# Designing a nanobody against citrate lyase ACP

Target, citrate lyase ACP from Bacillota: MIGTAGKENKQDCLVRVEIKKEGGIEVSLKSSVGKLFGNQMKRAAAEAADELEVMHAYIEIIDDGSFDYAIKARTKTAIKRAGRGQN

Starting nanobody (VHH), numbered sequentially along the chain: QVQLVETGGGLVQAGGSLRLSCAASGNIFGIKVMGWFRQAPGKQRELVAAIMSSGRIYYADSVKGRFTISRDNTKGSVYLQMNSLKPEDTAVYYCAAEQTGRSGDNDLYWGRGTQVTVSS

Folding the sequences together gives this model.
């Protein structure tokens, strides 16, 4: 189950979520500001999953300076989209 | 190379204000973000506020409504206006910048920090 949200450029972020059966939350981040703000961005994605009670997912983020609030919003949208079309 | 110099720290009573400045010098082309982190004794360094080259701004929840980050485009300086200061804001404040390098690698620069002490 895979969902996506956002764009990878223009000060936005592209988030792709694959819902998994196990393994916990794994976040992969590539960002134009990742060395300085990467931990905050990864935390925002994990918080989005936690708030939607998703226990296992692979979250891939390509970011161009969107910061944590956009990361969280896009991750929630991607999770909700990954839940569509199940079955 | 980019050098970052912080000024404006000091001792202030709770409820007071301070304005931090960070001047960037050297080869500043390609800086994508400048911002402020802080570190209190025994705690990890945390992001406080940042401003992107686009003008987009971030604030940590703990400082929203009290702190304002701004940029002087003519000087390459970034400022942090800190109002309604609390003892919990006591920390060393660091200016940071991230610059897009050649081949896609980013370079990260830190200032030496400036002490902010808020007494009750």
């Amino acid at each position: 189950m895979i969902g996506t949200a956002g764009k990878e450029n223009k000060q936005d972020c592209l988030v792709r979520v694959e819902i998994k059966k196990e393994g916990g939350i794994e976040v992969s981040l590539k960002s134009s500001v990742g060395k300085l703000f990467g931990n905050q961005m990864k935390r925002a994605a994990a918080e989005a999953a936690d708030e939607l009670e998703v226990m296992h997912a692979y979250i891939e983020i390509i970011d161009d300076g969107s910061f944590d609030y956009a990361i969280k919003a896009r991750t929630k949208t991607a999770i909700k989209r990954a839940g569509r079309g199940q079955n | 190379q980019v050098q970052l110099v912080e000024t404006g720290g000091g001792l202030v009573q709770a409820g007071g204000s301070l304005r931090l400045s960070c001047a960037a010098s050297g080869n500043i082309f390609g800086i994508k973000v400048m911002g402020w982190f802080r570190q209190a004794p025994g705690k990890q360094r945390e992001l406080v506020a940042a401003i992107m080259s686009s003008g987009r701004i971030y604030y940590a929840d703990s400082v929203k409504g009290r702190f304002t980050i701004s940029r002087d485009n003519t000087k390459g300086s970034v400022y942090l206006q800190m109002n309604s200061l609390k003892p919990e804001d006591t920390a060393v404040y660091y200016c940071a910048a991230e610059q897009t390098g050649r081949s896609g690698d980013n370079d990260l620069y830190w200032g030496r920090g400036t002490q902010v002490t808020v007494s009750s």

Every structure and binding outcome here comes from computation, not from experiment.

## 1. M52N + I57T

The starting nanobody has no reliable pose, so its CDR2 residues M52 and I57 have no assignable contacts. What happens when both become polar?

Prediction: The mutant is a better predicted binder and becomes the baseline. N52 rests against target Q11 and F67 and hydrogen-bonds to the backbone of target G65, while the backbone of T57 bonds to target Y69. These bonds may help anchor CDR2, though neither substitution can be credited alone.

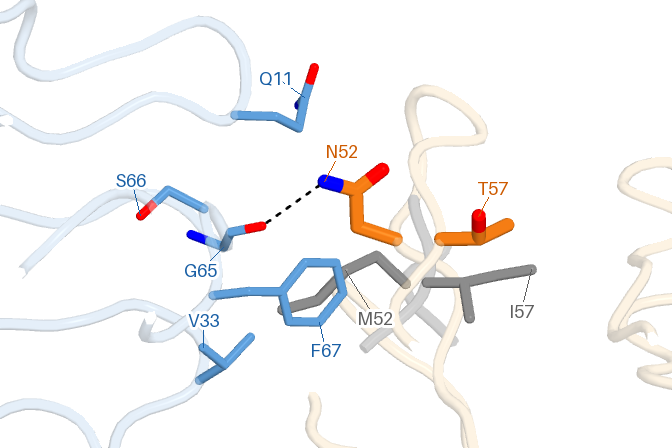
M52N + I57T near target Q11, G65 and F67, with old side chains in gray, new ones in orange and target residues in blue. In every panel, a dashed line is a polar contact in that particular model; the text counts only contacts that most of the models share.

## 2. N52Y + N106L

Binder N52 touches target Q11, G65 and F67. In CDR3, N106 lies against target S32 and K35, hydrogen-bonds to the backbones of S31 and S32, and bonds to K35 through its own backbone. How do tyrosine and leucine fare in their places?

Prediction: The mutant is far inferior by the score, with no dependable pose. Either substitution could disrupt a close polar fit.

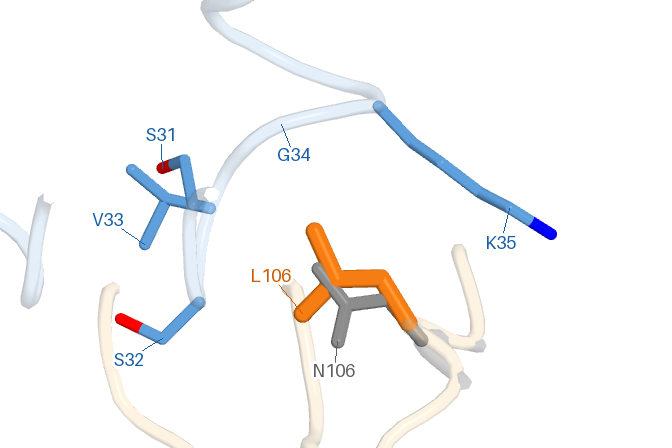
N106L, overlaid on the earlier design's pose, near target S31, S32 and K35.

## 3. N106F

With binder N52 kept, what does phenylalanine do in place of N106, beside target S31, S32 and K35?

Prediction: It makes a much poorer predicted binder that cannot be placed with confidence. The ring offers no side-chain hydrogen bonds and is probably too bulky for this spot.

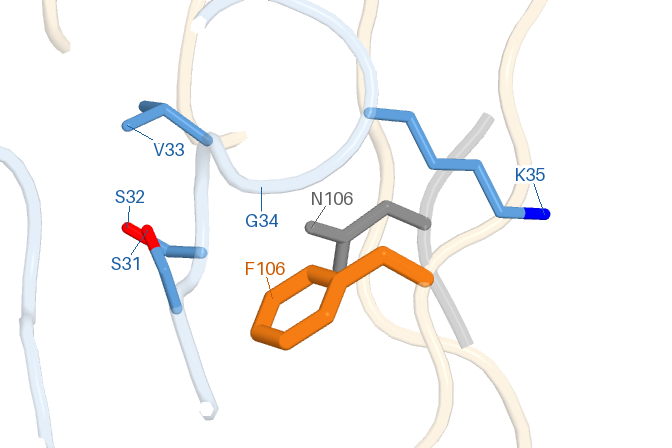
N106F near target S31, S32 and K35.

## 4. N52E + E98L

Binder N52 bonds to the backbone of target G65. E98, in CDR3, touches target V33, K35 and L36 and hydrogen-bonds to the backbones of G34, K35 and L36. What follows from adding a charge at 52 and removing one at 98?

Prediction: This mutant is inferior by the score, and its pose is uncertain. Both substitutions alter hydrogen-bonding side chains, so their effects cannot be separated.

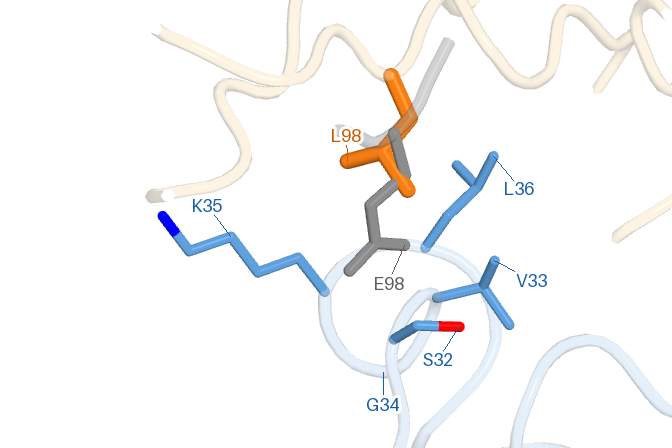
E98L near target V33, G34, K35 and L36.

## 5. A50Y

Binder A50, in CDR2, sits against target F37 and F67. How does a tyrosine fare beside these two rings?

Prediction: The result is a poorer predicted binder with no reliable pose. The target's rings likely leave room for little more than alanine's methyl group.

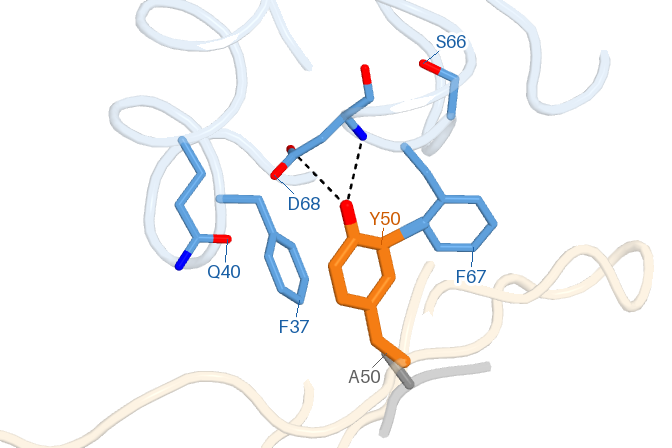
A50Y near target F37 and F67.

## 6. S54L + N106W

Binder S54, in CDR2, touches target Q11, while N106 bonds to target S31, S32 and K35. What do larger, more hydrophobic side chains do at both sites?

Prediction: By the score the mutant is far inferior, and no convincing pose emerges. Tryptophan may repeat phenylalanine's trouble at 106, but S54L could also contribute.

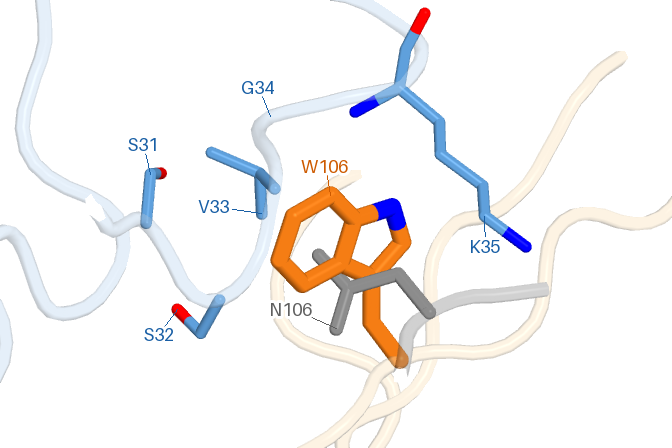
N106W near target S31, S32 and K35.

## 7. Y58L

Binder Y58, in CDR2, leans on target F67. What is the effect of trading its ring for leucine?

Prediction: The mutant is a much better predicted binder and takes over as the baseline. L58 contacts both F67 and Y69 of the target, and the nanobody's framework F37 now meets the target's F37. The smaller, branched side chain probably lets the two hydrophobic surfaces settle closer together.

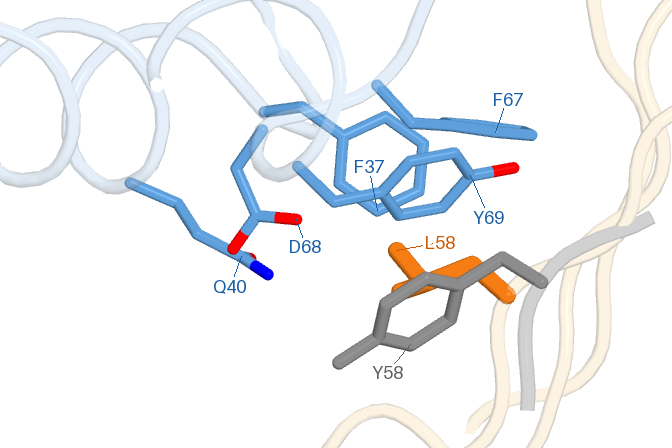
Y58L near target F37, F67 and Y69.

## 8. E98L

Binder E98 bonds to the backbones of target G34, K35 and L36, at the start of a helix. How does leucine alone fare here?

Prediction: It is far inferior by the score. L98 still touches target V33 and L36, but the glutamate's hydrogen bonds vanish. So do the contact between the two F37 residues, binder A96's contact with target L36, and binder N106's bond to target S32. Glutamate probably caps the helix by accepting bonds from its exposed backbone NH groups, which leucine cannot do.

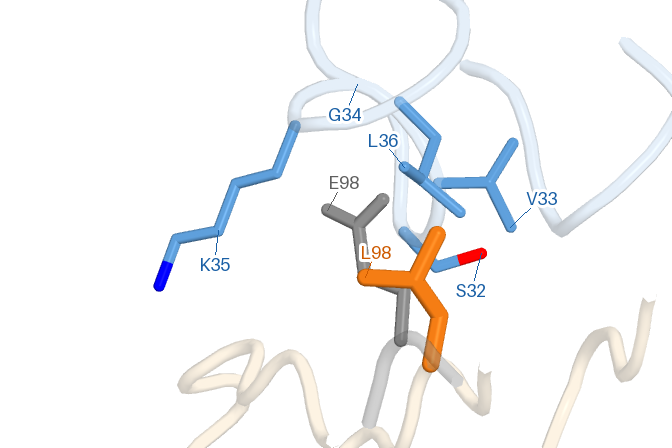
E98L near target V33, G34, K35 and L36.

## 9. A50M

What happens when flexible methionine replaces binder A50 against target F37 and F67?

Prediction: The mutant is a much poorer predicted binder. M50 touches target L36 and F67 but not F37. Binder V33 and F37 also lose target F37, and binder K32 no longer rests on target S32. New contacts, from binder R56 to target S66 and binder E98 to target S32, do not compensate. As with tyrosine, extra bulk seems to disturb the hydrophobic core.

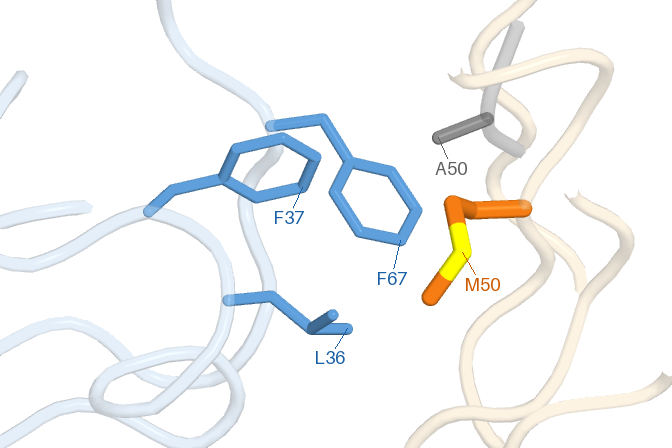
A50M near target L36, F37 and F67.

## 10. S54N

Binder S54 rests against target Q11. What does asparagine's amide bring to this contact?

Prediction: The mutant is inferior by the score, even though N54 keeps the contact and adds a hydrogen bond to Q11. The contacts do not explain the decline, and an extra bond evidently need not improve a design.

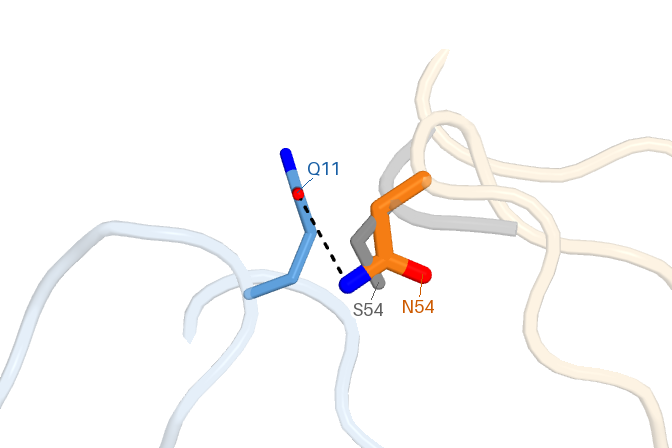
S54N beside target Q11.

## 11. E98G

Binder E98 contacts the target from V33 through L36. What if glycine removes its side chain altogether?

Prediction: A much poorer predicted binder results, without a trustworthy pose. Glycine and leucine differ greatly in size, yet both do badly, which points to the missing carboxylate as the likely cause.

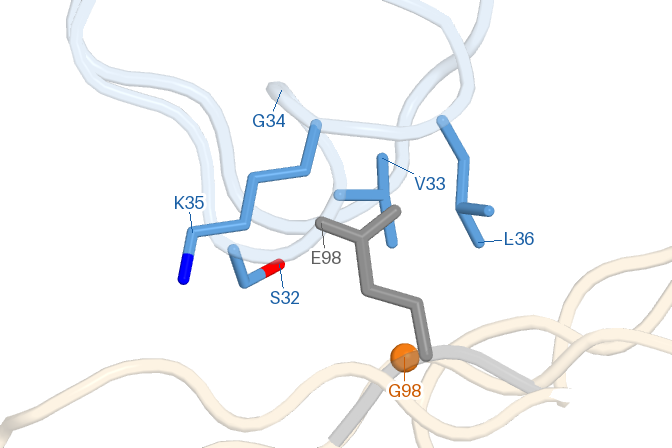
E98G near target V33, G34, K35 and L36.

## 12. N52L + S53N

In the binder's CDR2, N52 touches target Q11 and F67 and bonds to the G65 backbone, while S53 hydrogen-bonds to Q11. How do leucine and asparagine compare?

Prediction: The pair is far inferior by the score. L52 lies against target G65 and F67 without the hydrogen bond, and N53 makes no lasting contact. Binder K32 loses its salt bridge to target D64, and binder V33 and A50 lose target F67. The loop may have shifted, through either substitution or both.

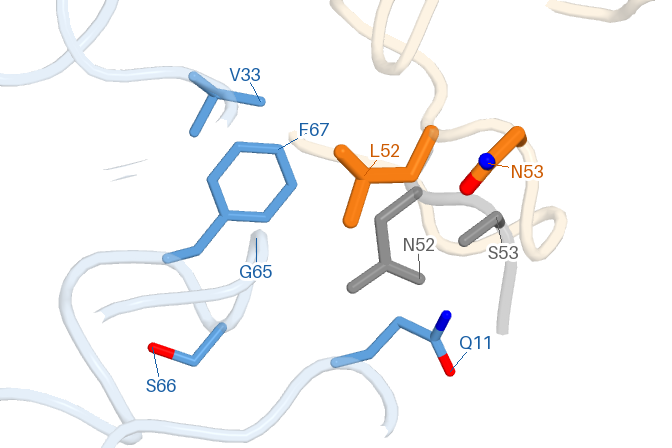
N52L + S53N near target Q11, G65 and F67.

## 13. N106S

Binder N106 lies along target S31, S32 and K35. What does the shorter serine do here?

Prediction: The mutant is about level with the baseline by the score, so N106 stays. S106 keeps only the backbone bond to target K35, but binder T100 now touches target S32 and bonds to its backbone. A small residue at 106 apparently lets another part of CDR3 make up the loss.

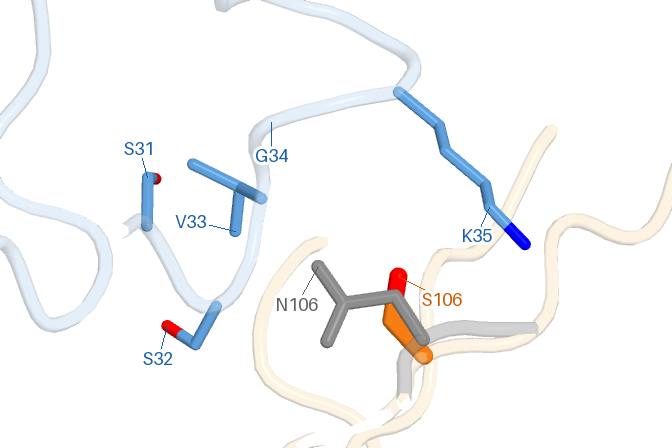
N106S near target S31, S32 and K35.

## 14. N106W

How does tryptophan, now without S54L, fare in place of binder N106 against target S31, S32 and K35?

Prediction: This is a much poorer predicted binder. W106 touches target S31 and S32 and keeps the backbone bond to K35, but loses the bonds to both serines. S106 lacks those too at little cost, so the likelier problem is a bulky hydrophobic group that also leaves T100 no chance to compensate.

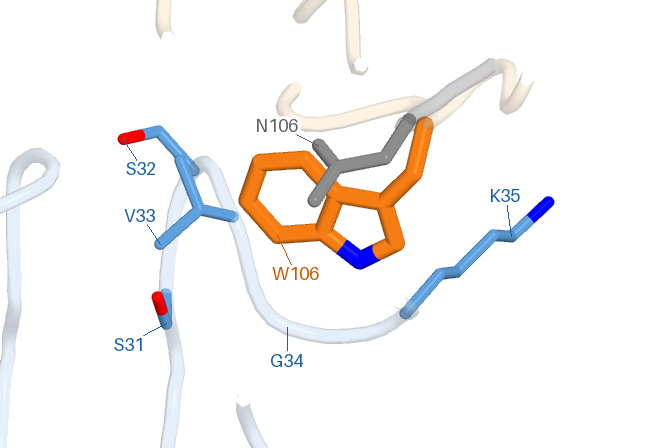
N106W near target S31, S32 and K35.

## 15. K32T

Binder K32, in CDR1, touches target S32 and forms a salt bridge with target D64. What changes with a short, neutral threonine?

Prediction: The score marks the mutant as far inferior. T32 still touches target S32 and bonds to its backbone, and binder R56 gains target F67. However, the salt bridge is gone, binder V33 and F37 lose target F37, and binder S53 loses its bond to target Q11. Lysine's reach and charge probably help hold the whole pose in register.

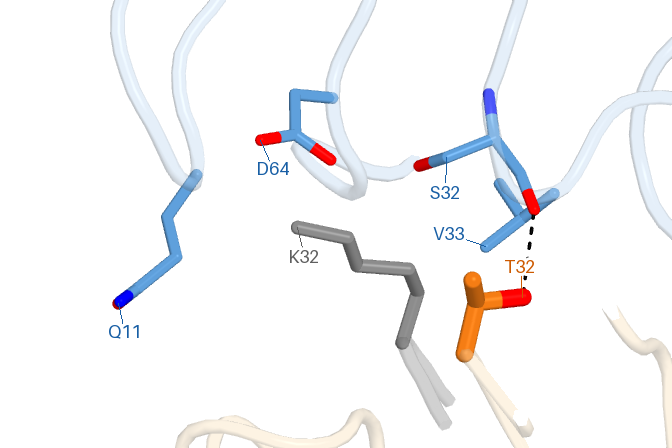
K32T near target S32 and D64.

## 16. S54D

Binder S54 touches target Q11, next to target K10. How does a negatively charged aspartate fare?

Prediction: It gives a poorer predicted binder. D54 still touches Q11 and forms no salt bridge with K10. The contacts give no clear cause, though the similar result with asparagine suggests that this position prefers a smaller side chain.

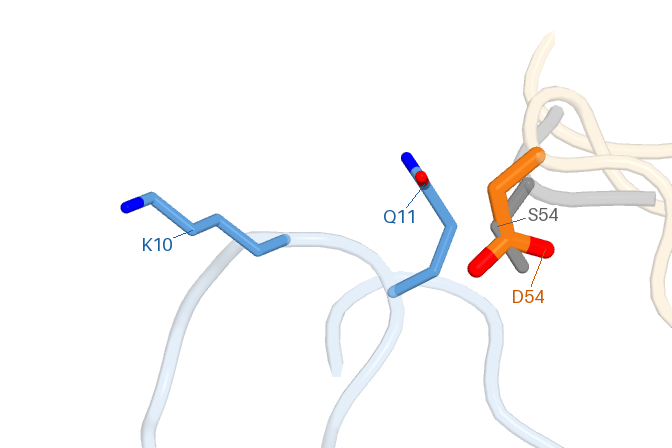
S54D near target K10 and Q11.

## 17. S53A

Binder S53 hydrogen-bonds to target Q11. What happens when alanine removes its hydroxyl group?

Prediction: The mutant is superior by the score and becomes the baseline. A53 rests against Q11 without the bond. A hydrogen bond to a flexible loop side chain may be worth little when water competes for it, so a compact methyl contact could serve better.

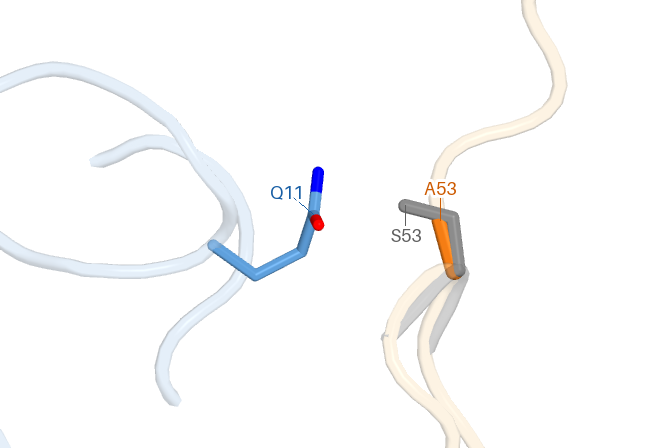
S53A beside target Q11.

## What this target wants

The best design carries M52N + S53A + I57T + Y58L. It is a much better predicted binder than the starting nanobody, and its modelled interface is confident.

Final sequence: QVQLVETGGGLVQAGGSLRLSCAASGNIFGIKVMGWFRQAPGKQRELVAAINASGRTLYADSVKGRFTISRDNTKGSVYLQMNSLKPEDTAVYYCAAEQTGRSGDNDLYWGRGTQVTVSS

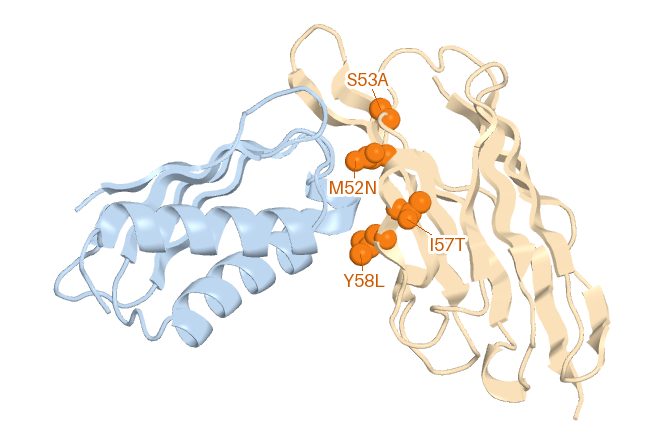
The whole final complex, with the target in pale blue, the binder in pale orange and side chains that differ from the start as orange spheres.

The predictions favor a close hydrophobic fit over target L36, F37, F67 and Y69. Binder L58 meets all three aromatic residues and is preferred to tyrosine, while position 50 does best as alanine. Binder V33, F37, L47, A96, L108 and W110 complete this surface, though none is varied here.

Around that core, the predictions favor glutamate at binder 98 for the backbone of target G34 to L36, and lysine at binder 32 for target D64. Binder 106 suits asparagine or serine beside target S31, S32 and K35. N52 and T57 supply bonds to target G65 and Y69, although their separate worth is untested. Facing target Q11, small residues are favored: alanine at 53 and serine at 54.

The predictions argue against bulk at binder 50, large hydrophobic side chains at 106, asparagine or aspartate at 54, and giving up the charged side chains at 32 and 98.